Tuning a nanobody against a deer UPAR/Ly6 domain

The target is a UPAR/Ly6 domain-containing protein from deer (Cervidae), or possibly one domain of it: MILLPIVLMTLECFQCYRVNASGVCESRGGTCQTKENQQCFLRKIYEGGKLSYGHQGCSQLCIPMKLFNLNITVEYKCCQDSPLCNKF

The starting binder is a nanobody: QVQLVESGGGLVQAGGSLRLSCAASGRVSYIFMTGWFRQAQGKEREFVATIFFIGNITYYTNSVKGRFTISRDDATNTVYLQMNSLKPEDTAIYYCAAEVDSDDDDDYDGTDSEYWGQGTQVTVSS

The predicted pose of the binder on its target:
């Protein structure tokens, strides 16, 4: 009988509900631990071509993409390769 | 908190259409995006489509582009997935999910910014 170590798929991520254009968290900042099927995420919102705000956290909804319409760009990064990989 | 309820699933023949609804209630003003995911029997949950409420920017997985359309109605707090030209491989349980961008520190869900519906079955017969 071989007892293999159980690899827990949890990851520490930065958590911030709103990061300002200078990269400073304006809410109570901190960290979260990923739950089942979650990754670290980082979203950057550009308005009129300028960085306006961002979000950091843990989510299952993370899909890496960069999307735009006329005035708004959403840049969405997902990572699970290392702790705190979603640095702003 | 946000609660999401899917509806509109059912049985349809290949080539047919269905419209799924995702009705949101609770603190709906904090929703930043809503998306649709699906899980076929024996498979991992996969992304289908999303809409970002800022700018109404939409994004689709490749297998549904040109066939599925995501939209929202702010008056009813409902996001729709119009599914046309359905194929047997679209058979799955469809889930809607929402992400919030609340800066209210009194929210006890502060460590969890995502909410999921219960799912609705879509079955496409050949």
């Amino acid at each position: 009988m071989i007892l293999l170590p159980i690899v827990l798929m949890t990851l520490e991520c930065f958590q911030c509900y709103r990061v300002n254009a200078s990269g400073v968290c304006e809410s109570r900042g901190g960290t979260c631990q990923t739950k089942e099927n979650q990754q670290c995420f980082l979203r950057k919102i550009y308005e009129g071509g300028k960085l306006s705000y961002g979000h950091q956290g843990c989510s299952q909804l993370c899909i890496p993409m960069k999307l735009f319409n006329l005035n708004i760009t959403v840049e969405y990064k997902c990572c699970q390769d290392s702790p705190l990989c979603n640095k702003f | 908190q946000v609660q999401l309820v899917e509806s509109g699933g059912g049985l349809v023949q290949a080539g047919g259409s269905l419209r799924l609804s995702c009705a949101a209630s609770g603190r709906v003003s904090y929703i930043f995006m809503t998306g649709w995911f699906r899980q076929a029997q024996g498979k991992e949950r996969e992304f289908v489509a999303t809409i970002f409420f800022i700018g109404n920017i939409t994004y689709y997985t490749n297998s549904v582009k040109g066939r599925f359309t995501i939209s929202r109605d702010d008056a009813t707090n409902t996001v729709y997935l119009q599914m046309n030209s359905l194929k047997p491989e679209d058979t799955a349980i469809y889930y809607c999910a929402a992400e919030v961008d609340s800066d209210d520190d009194d929210d006890y869900d502060g460590t969890d910014s995502e909410y999921w519906g219960q799912g609705t079955q879509v079955t496409v017969s050949s």

The site spans several target strands and their loops. The binder's CDR1 meets target Arg43, Ile45, His55 and Tyr76, while CDR2 covers a largely hydrophobic patch including target Met65, Leu67, Ile72 and Val74. Framework and CDR3 residues surround target Leu61, with hydrogen bonds to its neighbours Ser59 and Gln60.

All structures and binding effects here come from computational prediction, not laboratory testing. Numbering is sequential along each chain, not by an antibody scheme. Substitutions are always in the binder, and each mutant is made from and compared with the reference, the best design so far.

1. Problem: Is this binder improved by F32H+F52M+A98E+D105Q? Solution: It appears not; predicted binding worsens. His32 leaves target Arg43, Ile45 and His55 for Tyr17. Met52 keeps target Leu67 and Val74 but gives up Met65 and Tyr76. Positions 98 and 105 remain peripheral, while the binder's Glu99 and Asp101 lose polar contacts. These losses plausibly explain the decline, though no substitution is isolated.

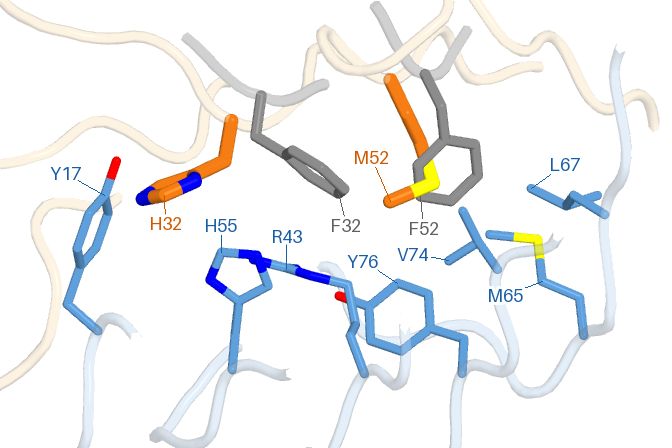
F52M and F32H near target Tyr17, Arg43, His55, Leu67 and Tyr76, with old side chains gray, new ones orange and target residues blue. Throughout, dashed lines are the polar contacts of just the one model drawn; the text counts only contacts that most of the models share.

2. Problem: Is the interaction with the target likely to be reinforced by A98P+G110Y? Solution: No, likely badly undermined. The mutant cannot be placed reliably, so its contacts are unknown. Ala98 and Gly110 only graze target Leu61 and Gln15, respectively, so distortion of CDR3 by rigid proline or bulky tyrosine is one possible cause.

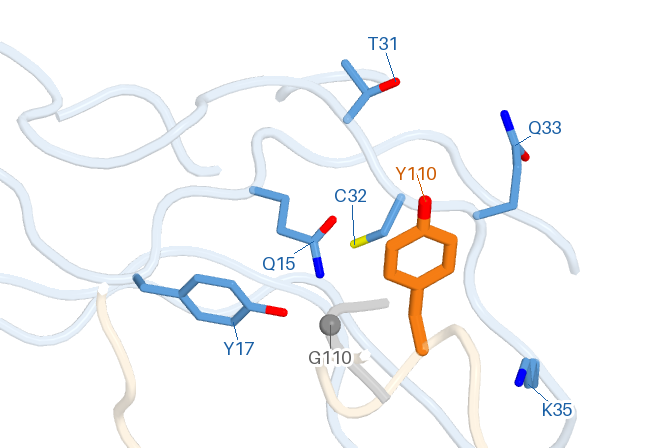
G110Y, laid onto the reference's pose, near target Gln15, Tyr17 and Lys35.

3. Problem: Is the F32M+E114K mutant predicted to bind the target worse? Solution: Yes, far worse, and no dependable complex emerges. In the reference, Glu114 hydrogen-bonds to target Gln38, Ser59 and Gln60. Lysine cannot accept hydrogen bonds as a carboxylate does, though losing the Phe32 ring may also matter.

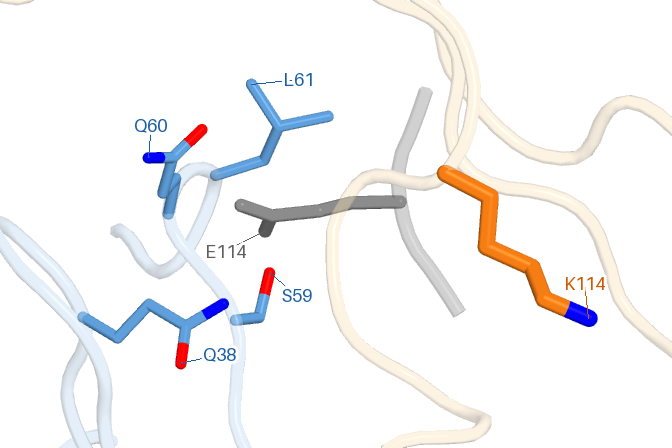
E114K beside target Gln38, Ser59, Gln60 and Leu61.

4. Problem: What happens to binding when the binder carries F52H+I54M+S102T+E114R? Solution: Binding probably deteriorates sharply, with no trustworthy placement. Position 114 again turns positive, and polar histidine replaces Phe52 in the hydrophobic patch. Either could be costly, but neither is separable from the changes at Ile54, against target Tyr53 and Ile72, and at the peripheral Ser102.

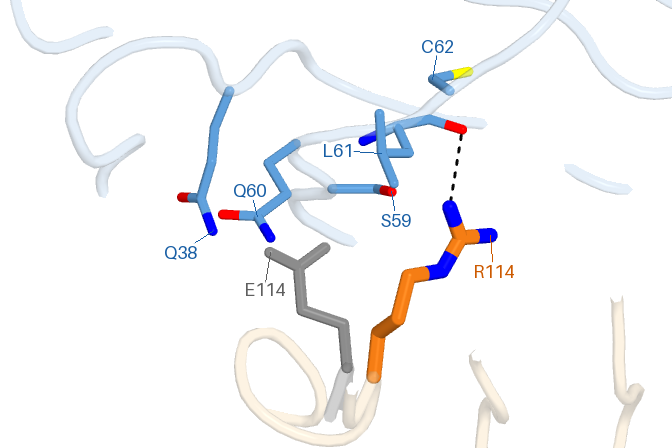
E114R beside target Gln38, Ser59, Gln60 and Leu61.

5. Problem: Is Y59W+E99A expected to increase affinity for the target? Solution: No; a large decrease is expected, and the binding geometry is uncertain. Alanine cannot make Glu99's hydrogen bond to target Ser59 and offers less surface to Leu61. Tryptophan may also be too large where the binder's Tyr59 rests against target Met65 and Leu67.

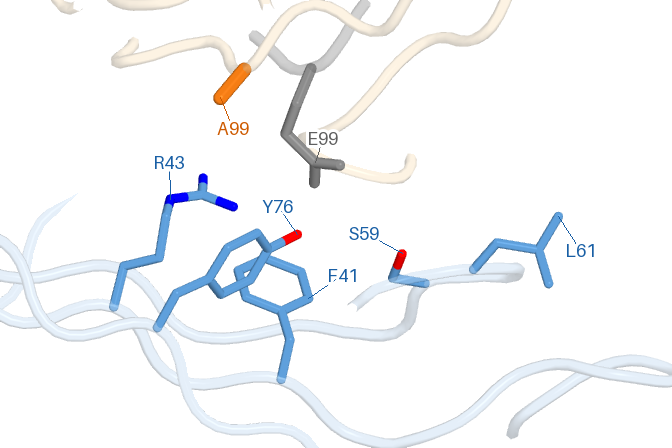
E99A among target Phe41, Arg43, Ser59 and Leu61.

6. Problem: Is this binder improved by G55D+E99R? Solution: It appears not; predicted binding worsens greatly, leaving no credible complex. Arg99 would put a positive charge near target Arg43. Aspartate may also strain CDR2 at Gly55, whose backbone hydrogen-bonds to target Asn69.

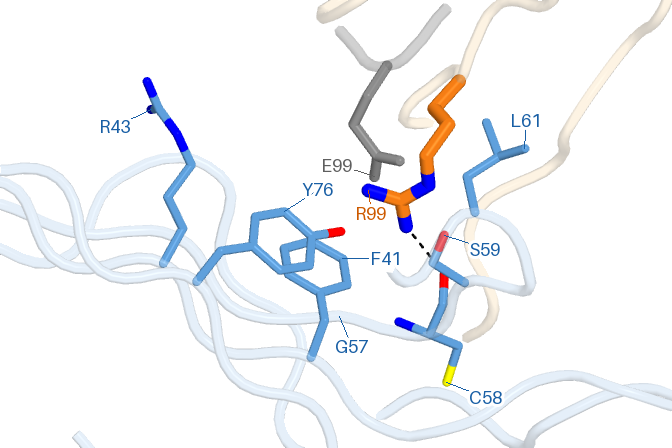
E99R among target Phe41, Arg43, Ser59 and Leu61.

7. Problem: Is the interaction likely to be reinforced by E99D+T111S? Solution: No, likely left as is. Asp99 stays against target Leu61 and trades the Ser59 hydrogen bond for a salt bridge with Arg43. Ser111 loses only a faint touch on target Gln15 and Tyr17. Beside the alanine and arginine mutants, this suggests that position 99 favors an acid of either length. The starting design remains the reference.

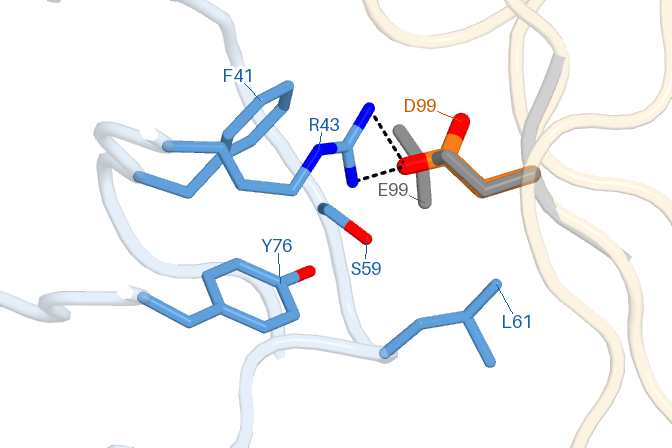
E99D among target Phe41, Arg43, Ser59 and Leu61.

8. Problem: Is the I57L+G110R mutant predicted to bind worse? Solution: No, better. Leu57 keeps isoleucine's contacts with target Leu67, Phe68, Asn69 and Ile72 and also reaches Val74, perhaps because it branches farther from the backbone. Arg110 only brushes the target, but the binder's Asp103 and Tyr108 now meet target Tyr17 and Arg28, respectively. Either substitution could contribute, and both enter the new reference.

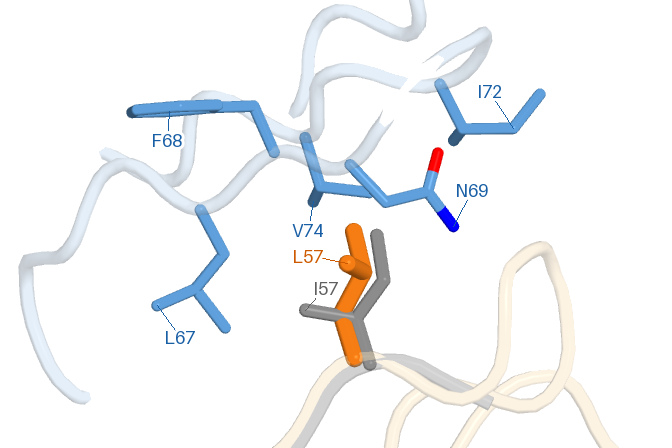
I57L against target Leu67, Phe68, Asn69, Ile72 and Val74.

9. Problem: What happens to binding when the binder carries G55D+L57Y+D103G+S113R? Solution: Binding probably deteriorates severely, and no convincing arrangement is found. Asp55 again accompanies a large loss, but Tyr57 could also crowd the hydrophobic patch. Gly103 removes a side chain next to target Tyr17, and Arg113 adds bulk near target Phe41 and Cys58. The cause stays open.

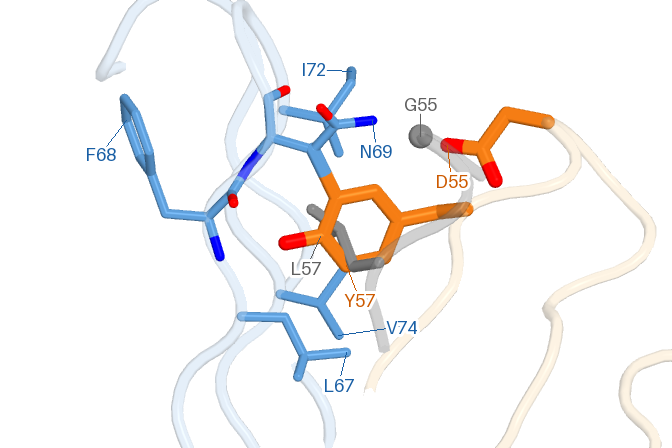
L57Y and G55D beside target Leu67, Asn69, Ile72 and Val74.

10. Problem: Is L57I+D101N expected to increase affinity? Solution: No; a decrease is expected. Returning to isoleucine loses target Val74, and the binder's Thr50 leaves target Met65. The decline comes although Asn101 gains hydrogen bonds to target His55 and the Tyr17 backbone. This supports leucine at 57, without isolating it.

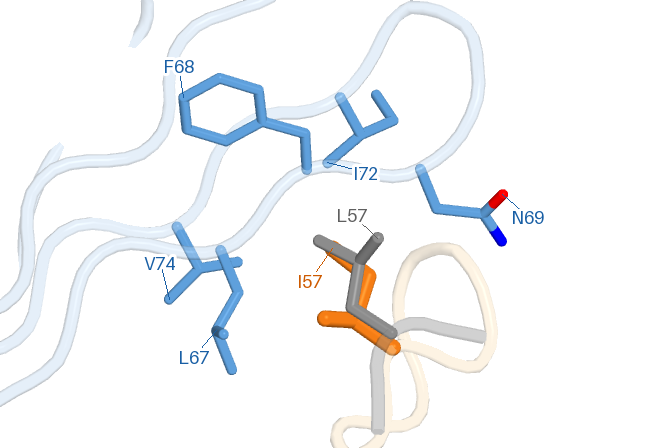
L57I against target Leu67, Phe68, Asn69, Ile72 and Val74.

11. Problem: Is this binder improved by G55N+D101R? Solution: It appears not; predicted binding hardly changes. Asn55 exchanges the backbone hydrogen bond to target Asn69 for contact with Ile72. Arg101 keeps target His55 and hydrogen-bonds to the Tyr17 backbone, but sits near the like-charged Arg43. With other contacts reshuffled too, gains and losses may cancel.

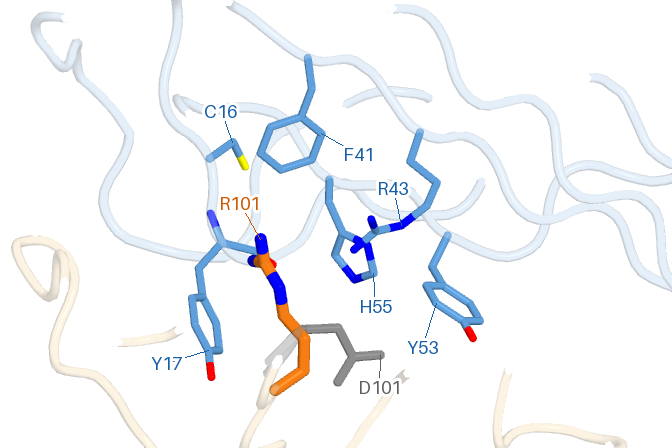
D101R near target Tyr17, Arg43 and His55.

12. Problem: Is the interaction likely to be reinforced by M33Q+L57F+D101P+Y108G? Solution: No, likely undermined. Gln33 turns a nonpolar contact with target Tyr76 into a hydrogen bond, but Pro101 and Gly108 largely give up target His55 and Arg28, respectively. Phe57 touches the same residues as leucine, yet the binder's Gly55 loses its bond to target Asn69 and its Tyr59 leaves target Leu67. The ring may displace its neighbours.

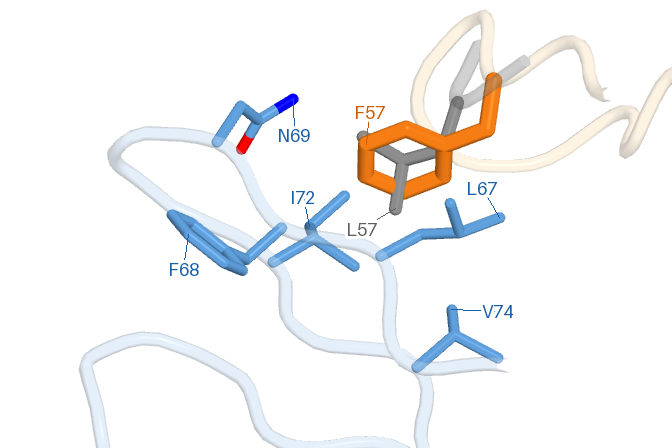
L57F against target Leu67, Phe68, Asn69, Ile72 and Val74.

13. Problem: Is the D101A+Y108G mutant predicted to bind worse? Solution: No, about equally. Ala101 still touches target His55, Gly108 loses target Arg28, and the binder's Glu114 drops its bond to target Gln38. Neither original side chain seems essential, so Y108G alone is unlikely to explain the previous decline.

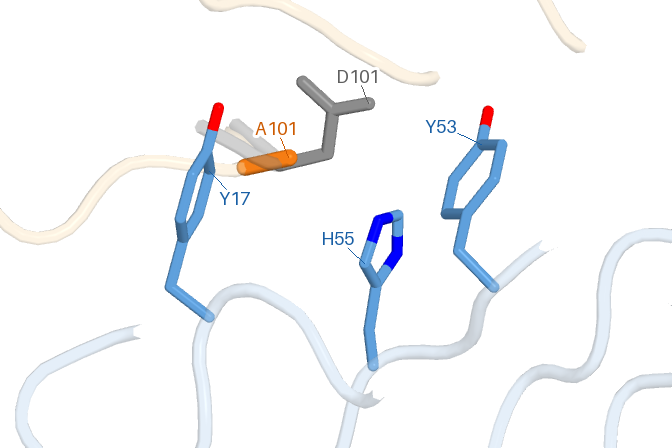
D101A near target Tyr17, Tyr53 and His55.

14. Problem: What happens to binding when the binder carries Y108E+D112L? Solution: Binding probably improves. Asp112 scarcely reaches target Tyr17, whereas Leu112 lies against both Tyr17 and His55, rings that suit a nonpolar partner. Glu108 pairs backbone to backbone with target Arg28, which also gains a salt bridge from the binder's Asp109. The binder's Asp101 shifts from target His55 to hydrogen-bond with Tyr17, while its Glu99 loses target Ser59. The substitutions share the credit, and this mutant becomes the reference.

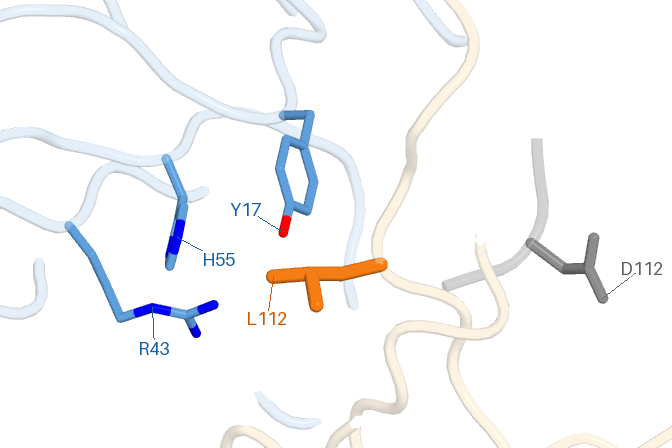
D112L near target Tyr17, Arg43 and His55, with the earlier binder laid onto the mutant's pose.

15. Problem: Is F32Y+L57F expected to increase affinity? Solution: No; a decrease is expected. Tyr32 keeps target His55 and hydrogen-bonds to Tyr17 but leaves Arg43. Phe57 again matches leucine's contacts, and again the bond from Gly55 to target Asn69 disappears. The repetition suggests that a ring fits poorly here, though Tyr32 may contribute.

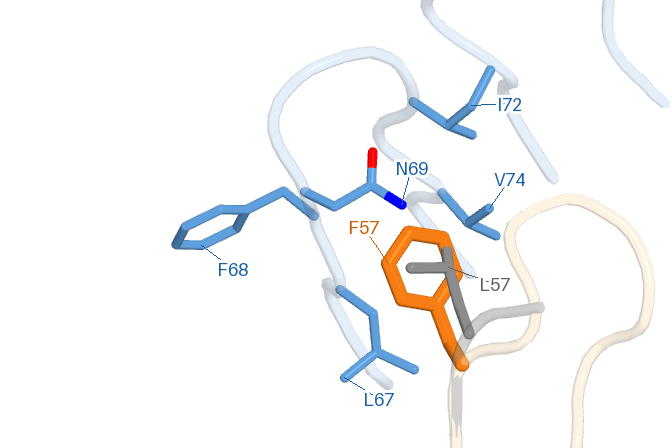
L57F beside target Leu67, Phe68, Asn69, Ile72 and Val74.

16. Problem: Is this binder improved by F52Y+G55T? Solution: It appears not; predicted binding worsens markedly. Tyr52 keeps target Val74 but abandons Met65, Leu67 and Tyr76 for Arg43, perhaps because its hydroxyl is awkward to bury. Thr55 touches target Ile72 instead of bonding to Asn69. The binder's Ile54 and Leu57 also lose contacts, suggesting that CDR2 as a whole is unseated.

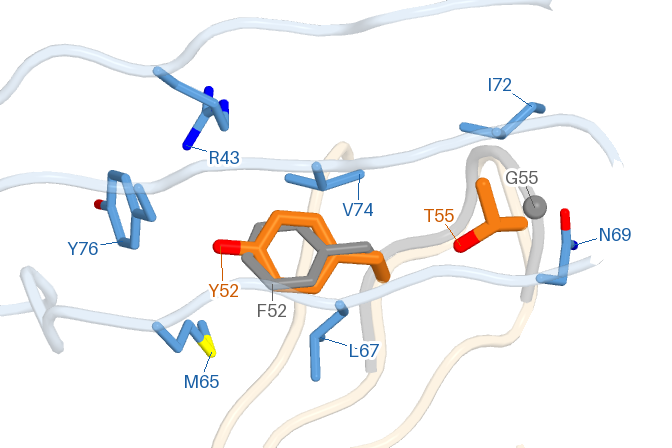
F52Y and G55T among target Arg43, Met65, Leu67, Asn69, Ile72 and Tyr76.

17. Problem: Is the interaction likely to be reinforced by M33E+F52L+A98N+T111D? Solution: Yes, likely reinforced. Glu33 hydrogen-bonds to target Tyr76, which Met33 by now only skims. Leu52 loses target Met65 but holds Leu67, Val74 and, unlike Met52 or Tyr52, Tyr76. Asn98 and Asp111 remain marginal. Engaging Tyr76 from both positions may help, though no substitution is isolated. All four are kept.

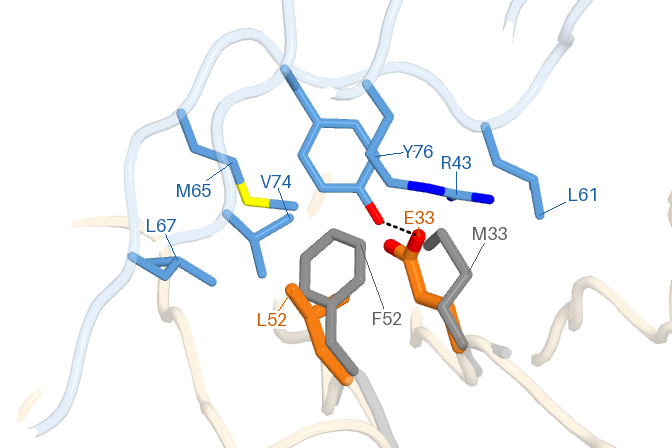
F52L and M33E near target Arg43, Met65, Leu67, Val74 and Tyr76.

This last mutant is the best overall, with a confidently modelled interface and far better predicted binding than the start. It carries M33E+F52L+I57L+A98N+Y108E+G110R+T111D+D112L: QVQLVESGGGLVQAGGSLRLSCAASGRVSYIFETGWFRQAQGKEREFVATILFIGNLTYYTNSVKGRFTISRDDATNTVYLQMNSLKPEDTAIYYCANEVDSDDDDDEDRDLSEYWGQGTQVTVSS

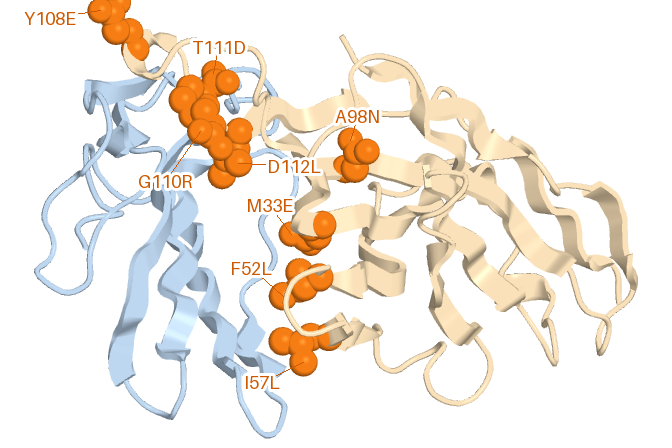
The whole final complex, with the target pale blue, the binder pale orange and side chains that differ from the start as orange spheres.

What does this target want? Since substitutions always come in groups, each preference is an inference. Over the target's hydrophobic patch, from Ile63 to Tyr76, the predictions favor nonpolar binder residues of moderate size: Leu52, Ile54 and Leu57, supported by Phe47, Thr50 and Tyr59. Gly55 bonds through its backbone to target Asn69, and Glu33 offers a hydrogen-bond acceptor to target Tyr76. The binder's Phe37, Ala97 and Trp116, never varied, enclose target Leu61.

In CDR3, the predictions favor an acid at 99 facing target Arg43, and Glu114 bonding to target Ser59 and Gln60. They also favor nonpolar Leu112 against target Tyr17 and His55. In the final model, Glu108 forms a salt bridge with target Arg28, and Asp101 and Arg110 hydrogen-bond to target Tyr17, although positions 101 and 108 tolerate other residues.

The predictions disfavor mutants with a positive charge at 99 or 114, alanine at 99, proline at 98 or 101, an aromatic ring at 57, a polar ring at 52, aspartate or threonine at 55, or a replacement for Phe32.